# Reading a minibinder interface, one step at a time

The surface covered by this binder combined a helix rich in charged and aromatic residues with neighbouring loops that offered hydrophobic side chains and exposed backbone. It belonged to an Actinomycetes protein annotated as containing a mycothiol-dependent maleylpyruvate isomerase metal-binding domain.

Target sequence: MPVTADDLDAATASVARALGPVASRTWDDAPGTGTWDAWHTAEHLGDTLVSFAAQLVARPASRFVRFMAVADEDATADGVLEMAITGSGLLAAVLRTSGPDVRAFHPSGVADAEGFAGMGCVEVLVHGEDVARGLGVEVDPPPDVCARVLARMFPHVAREVRDVDPWDALRWATHRLELAGLPSQADWQWRTAP

Starting binder, 85 residues: KYTRKEHQEKARRLARRVAKRILKRYAEPLKEKYGFESVDDLEAFLFRKLYWKFRGYSDDELDAIDVDSEDDVDRLADEAERSLF

Structure prediction before any mutation:
Amino acid sequence: MPVTADDLDAATASVARALGPVASRTWDDAPGTGTWDAWHTAEHLGDTLVSFAAQLVARPASRFVRFMAVADEDATADGVLEMAITGSGLLAAVLRTSGPDVRAFHPSGVADAEGFAGMGCVEVLVHGEDVARGLGVEVDPPPDVCARVLARMFPHVAREVRDVDPWDALRWATHRLELAGLPSQADWQWRTAP
Amino acid sequence: KYTRKEHQEKARRLARRVAKRILKRYAEPLKEKYGFESVDDLEAFLFRKLYWKFRGYSDDELDAIDVDSEDDVDRLADEAERSLF
Repeated sequence: MPVTADDLDAATASVARALGPVASRTWDDAPGTGTWDAWHTAEHLGDTLVSFAAQLVARPASRFVRFMAVADEDATADGVLEMAITGSGLLAAVLRTSGPDVRAFHPSGVADAEGFAGMGCVEVLVHGEDVARGLGVEVDPPPDVCARVLARMFPHVAREVRDVDPWDALRWATHRLELAGLPSQADWQWRTAP
Repeated sequence: KYTRKEHQEKARRLARRVAKRILKRYAEPLKEKYGFESVDDLEAFLFRKLYWKFRGYSDDELDAIDVDSEDDVDRLADEAERSLF
């Protein structure tokens, strides 16, 4: 079952549901991805999603479209959350108009629309999880979305976690969760090519 | 310590210097590895990746780096090579 724009919308809705109630807080004080704070994590998520949308529109073979999306200097947490949700909405809209023959550059490999949908879902869920953890809230994405994303983007490990809760499996595959009896995924990589 | 603008300006300067250092060392192998058609496209990619990395640093982390220090730039280029490529 392919990863779709509907899957991206559902993943994004789960993150928005978790983070919306805490968007009135200052996120500069909360941890995000790696050593970053939650505010910069959400800003980067928004930029990444807009960039993926741009790739599918421009379809460059060997580069990114040369721009970066950054939040206004004084944007608050609800502003960068809106930026991230908007980036996802732009990507979803472009996915819905992308045919099966579309190809666009990504450093992990030239990808089709499904590959960009999968990458978009991973970015939303993983960085959404990073921000949520820093703010003390939980993301609860639909299990079937997690399972489709895992199968498409992590086929090299999907068999090892076929009996694991799909959200736990996706977090393991992206080094956000350790699973007993399975090796740590500190050097994880997705697979973007069809 | 930094205003957001000052932080972002230092991150930009640092990203430019480190990207040029990585290019000086590895432009052709990296261009081939990632499928870039030109060194200019690779440079744009490296700058973008490093800028986001340094933009995410805390003020204390960024303040600990001297943009004009060859040793600091070399260390950051080594770290980026190992973690990004």

All structures and effects on binding were computed, and none has been tested experimentally.

The binder approached mainly through helices 1 and 2 and the loop between them. Each step altered the current lead, initially the starting design, and was compared with it. Substitutions always refer to the binder.

## Step 1: R55→F

R55→F, in helix 2, was expected to reduce affinity sharply. The arginine had formed a salt bridge with target E43 and rested against V70. Phenylalanine did neither and lay against target H40, while binder W52 also lost touch with V70. A rigid ring may have fitted poorly here, and it was not kept.

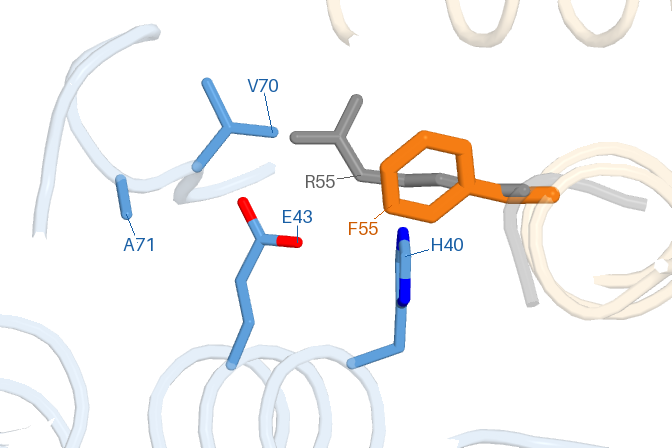
R55→F is shown with target H40, E43 and V70, with the old side chain gray, the new one orange and target residues blue. Only one of the repeated predictions is pictured each time, with dashes for its possible hydrogen bonds; the discussion ignores those that don't recur across predictions.

## Step 2: F47→L, Y51→Q and W52→K

Together, F47→L, Y51→Q and W52→K made a design that was inferior by the score. All three removed aromatic rings from helix 2. L47 lost contact with target M68, whereas Q51 kept it. K52 paired with target D47 and hydrogen-bonded to H44 and T48, but gave up the tryptophan's packing on E43 and V70. Lost aromatic surface was a plausible cause, though no single substitution could be blamed. The lead stood.

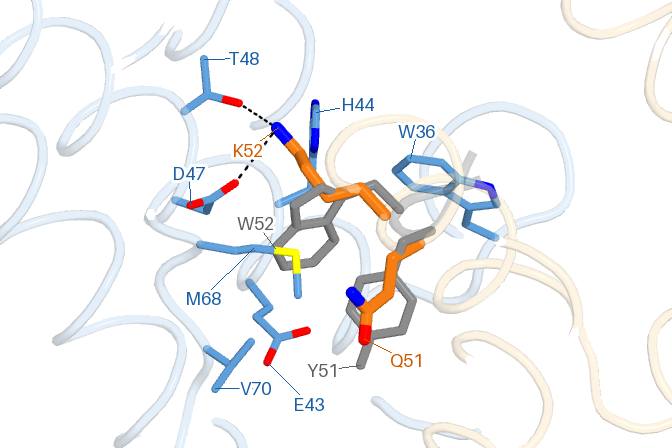
W52→K and Y51→Q appear with target E43, H44, D47, T48, M68 and V70.

## Step 3: R48→L

Predicted affinity fell with R48→L. From helix 2, the arginine had made a salt bridge to target D47 and hydrogen bonds to S51 and the F67 backbone. Leucine preserved only the packing against M68. This suggested that the polar tip mattered, and arginine stayed.

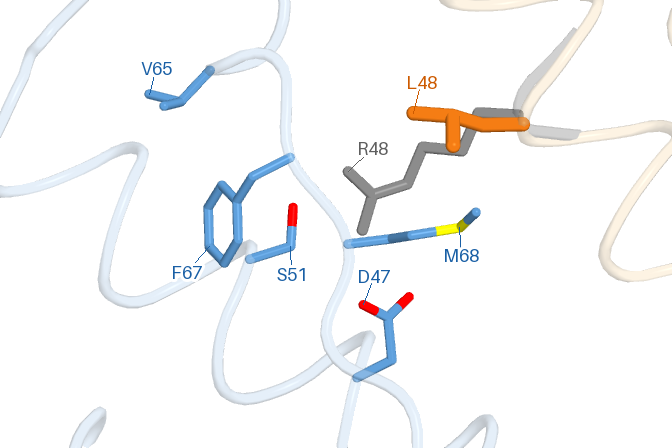
R48→L is drawn among target D47, S51, F67 and M68.

## Step 4: K5→N

K5→N, in helix 1, left the score essentially unchanged. Both side chains lay against target E73, and asparagine added a hydrogen bond to it. An exposed hydrogen bond often gains little because it replaces bonds to water. The substitution was not adopted.

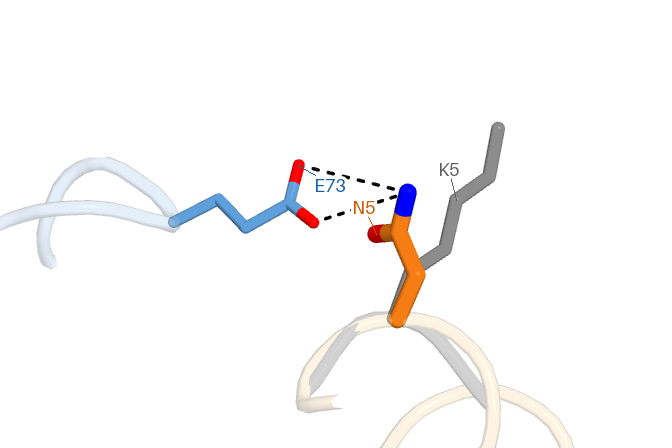
K5→N is shown beside target E73.

## Step 5: R55→A

R55→A was expected to have little effect on affinity. Alanine gave up the contacts with target E43 and V70 and only grazed H40. Since the salt bridge could go at no clear cost, the penalty in step 1 probably came from accommodating the phenylalanine ring. The current lead remained the starting design.

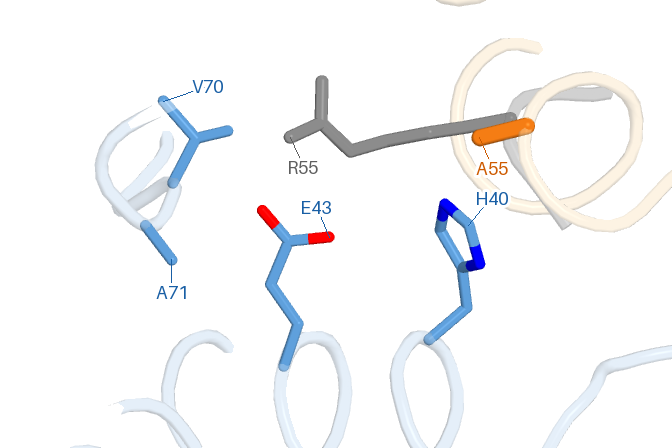
R55→A appears with target H40, E43 and V70.

## Step 6: Q8→R

With Q8→R, the design was superior by the score. The glutamine in helix 1 had made no lasting contact. The longer, positively charged arginine formed a salt bridge with target E43, hydrogen-bonded to the A71 backbone and lay along E73. Several contacts shifted elsewhere, but reaching this acidic patch was the likeliest source of the gain. This variant became the current lead.

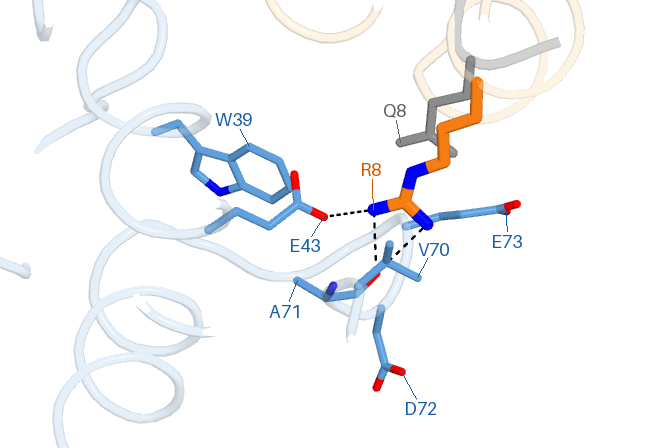
Q8→R is drawn with target E43, A71 and E73.

## Step 7: G56→I

A large drop in predicted affinity followed G56→I. Glycine, in helix 2, had only brushed target T35 and W36, whereas isoleucine pressed against W36 and H40. More contact was not necessarily helpful: the branched side chain probably crowded a place where the two proteins came close. Glycine was retained.

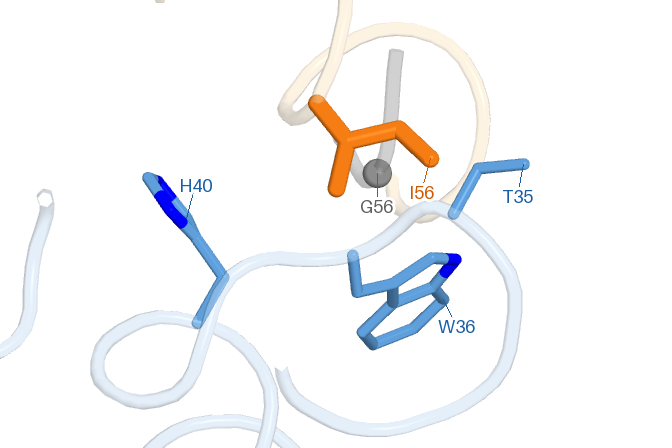
G56→I is shown near target T35, W36 and H40.

## Step 8: H7→Q, R55→M and S83→D

The combination of H7→Q, R55→M and S83→D was expected to enhance affinity. In helix 1, Q7 gained a hydrogen bond to target H40, where histidine had made no stable contact. M55 surrendered the salt bridge to target E43, which binder R8 still engaged, and lightly touched W36 and H40. Position 83, in helix 4, had no consistent contact before or after. The new hydrogen bond may have helped, but its contribution was not isolated. All three entered the current lead.

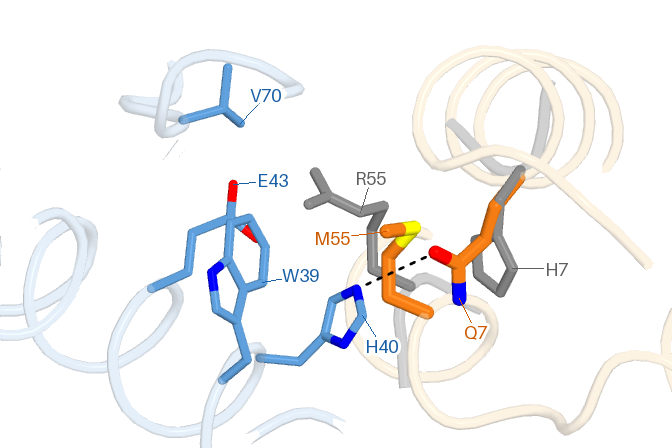
R55→M and H7→Q appear with target W39, H40, E43 and V70.

## Step 9: R4→A, D41→Q and W52→Y

R4→A, D41→Q and W52→Y produced a design far inferior by the score. In the lead, binder R4 had paired with target D28, binder D41 with target R66, and binder W52 had spanned target E43, H44, D47 and V70. The variant could not be placed reliably on the target, so its contacts were unknown. Disturbing three anchors at once may have been too much, and the set was discarded.

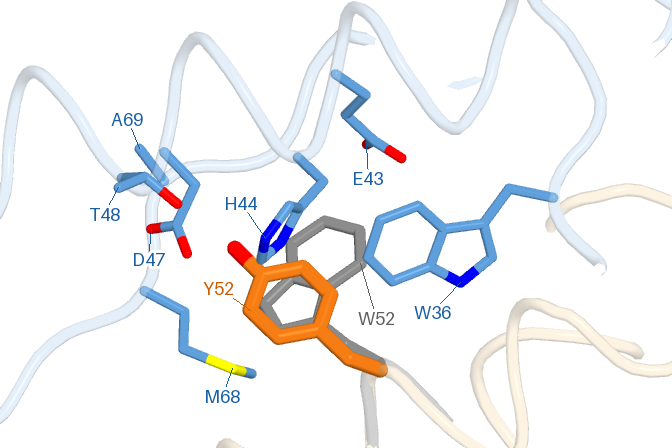
W52→Y is shown with target E43, H44 and D47, with the variant laid onto the earlier design's pose.

## Step 10: R48→P

R48→P was expected to reduce affinity. Like leucine, proline kept the contact with target M68 but lost those with D47, S51 and the F67 backbone. Lacking a backbone NH, it may also have strained helix 2. The lead was unchanged.

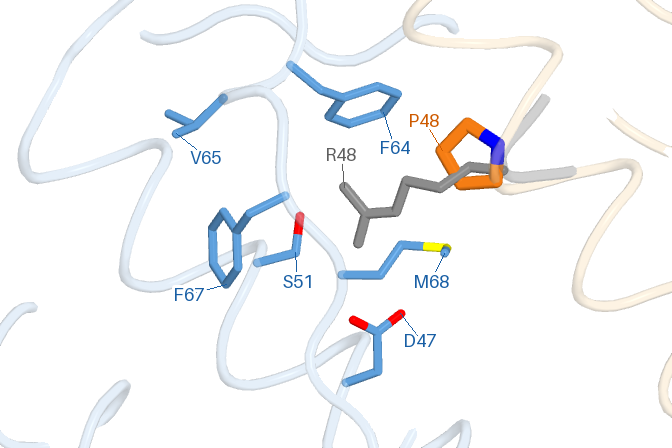
R48→P is drawn with target D47, S51, F67 and M68.

## Step 11: R48→K

R48→K scored about level with the current lead. Lysine preserved the salt bridge to target D47, the hydrogen bond to the F67 backbone and the packing on M68, losing only the bond to S51. Taken with leucine and proline, this pointed to a need for a long, positively charged side chain. With no clear gain, arginine stayed.

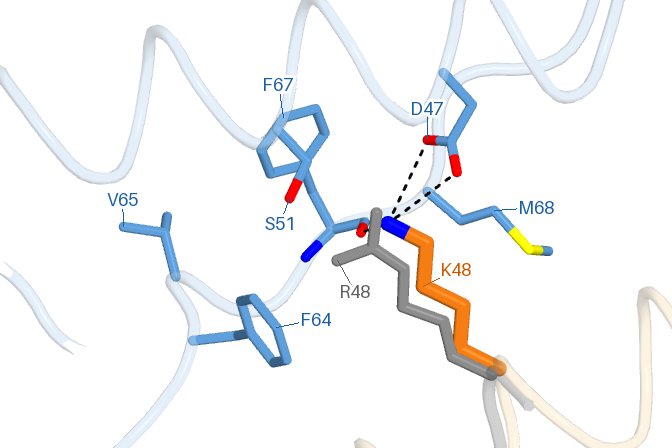
R48→K appears with target D47, S51, F67 and M68.

## Step 12: R4→F

The R4→F variant was inferior by the score. From helix 1, arginine had paired with target D28, packed against W39 and E73, and hydrogen-bonded to the backbone of E73 and A75. Phenylalanine lay against D28, W39 and H40 but could make none of those polar bonds. Packing apparently did not compensate, and R4 was kept.

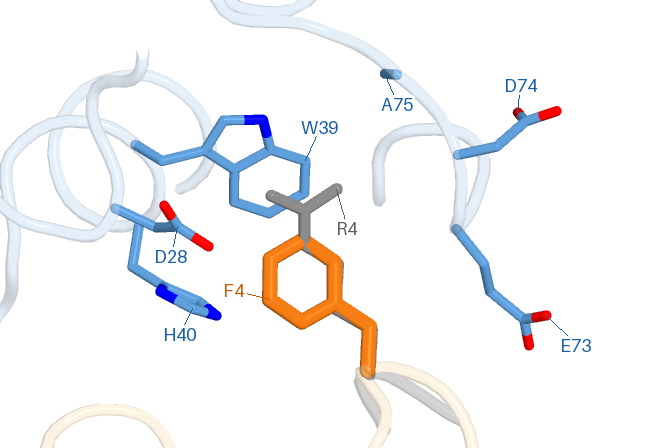
R4→F is shown with target D28, W39, H40, E73 and A75.

## Step 13: D41→W

D41→W, in helix 2, lowered the predicted affinity. Aspartate had rested against target R63 and formed a salt bridge with R66. Tryptophan touched both arginines but offered no countercharge, and binder G56 lost its backbone hydrogen bond to target T35. This basic patch seemed to prefer an acid, so D41 remained.

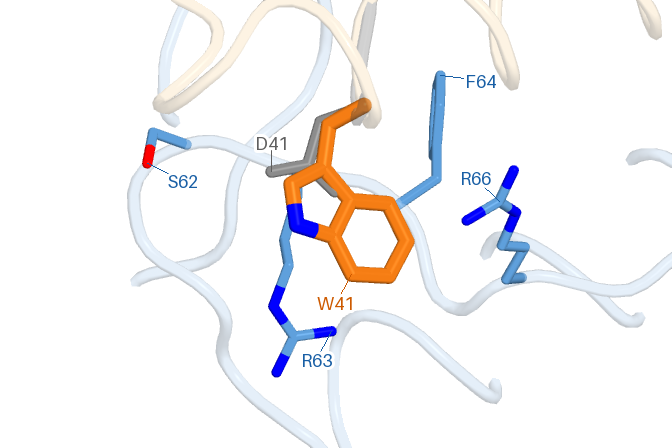
D41→W is drawn beside target R63 and R66.

## Step 14: Q7→M, F36→Q and G56→S

Q7→M, F36→Q and G56→S were together expected to reduce affinity greatly. M7 lost the hydrogen bond to target H40, and Q36, in the binder's loop, lost the phenylalanine's packing on target R63 and F105. S56 hydrogen-bonded to target H40, whereas glycine had bonded to T35 through its backbone. The binder also adopted a different pose, making individual effects hard to separate. None was carried forward.

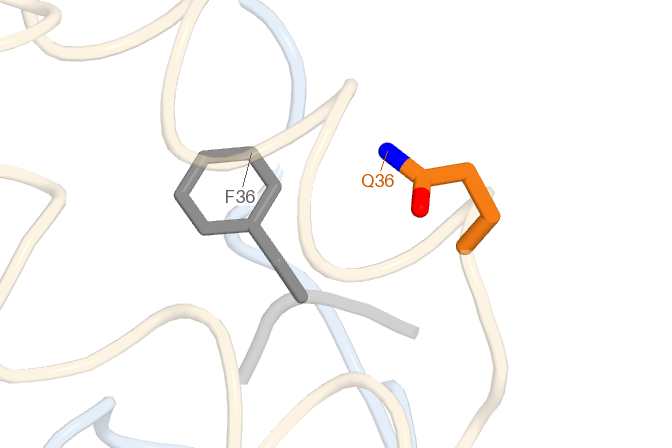
F36→Q is shown with the old binder laid onto the new pose, with no target residue close enough to be drawn.

## Step 15: F47→V

F47→V made no appreciable difference to the score. In the current lead, this helix 2 phenylalanine only skimmed target M68, and valine made no persistent contact. The ring therefore seemed dispensable, hinting that the loss in step 2 arose at position 51 or 52. The lead was kept.

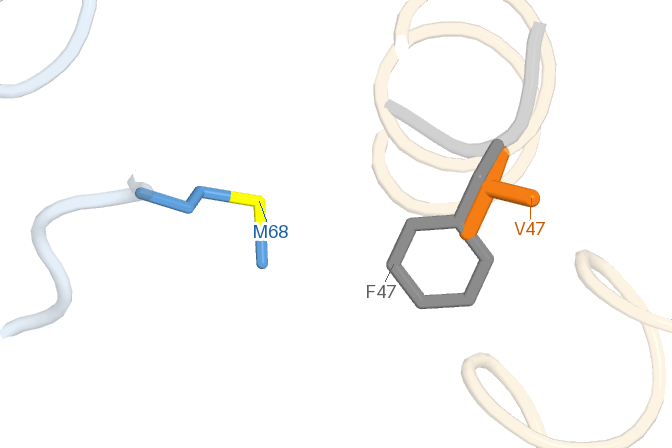
F47→V appears near target M68.

## What this target wants from a binder

The best design was the lead from step 8, carrying H7→Q, Q8→R, R55→M and S83→D. It was far superior to the start by the score, and its interface was predicted with confidence.

Final binder: KYTRKEQREKARRLARRVAKRILKRYAEPLKEKYGFESVDDLEAFLFRKLYWKFMGYSDDELDAIDVDSEDDVDRLADEAERDLF

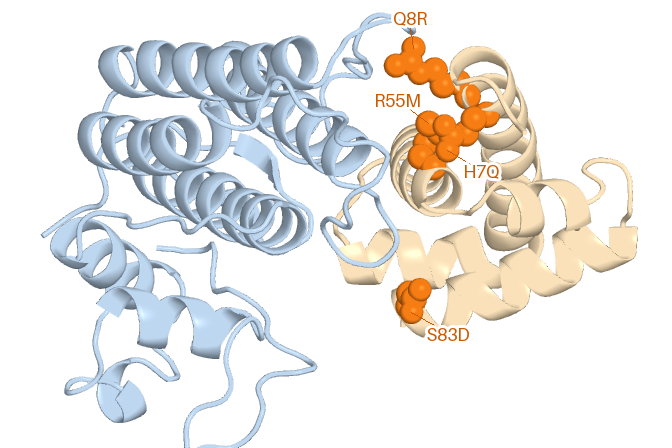
The final complex shows the target in pale blue, the binder in pale orange and the side chains that differ from the start as orange spheres.

The predictions favored long, positively charged side chains that reached both a target carboxylate and nearby backbone: binder R4 at target D28, R8 at E43, and arginine or lysine at position 48 facing D47. Opposite target R66, they favored an acid at binder position 41.

The best model also placed binder W52 across the target helix, F36 against target R63 and F105, Y51 against M68, and Q7 within hydrogen-bonding reach of H40. These were changed only in combinations, so their individual importance was less certain. Binder Y34 and F45 packed on target P107 but were never varied.

Binder positions 5 and 47 tolerated the changes tried, and position 55 did not need its charge. The predictions argued against an aromatic ring at 55, bulk in place of G56, and trading the salt bridges at 4, 41 or 48 for hydrophobic contact.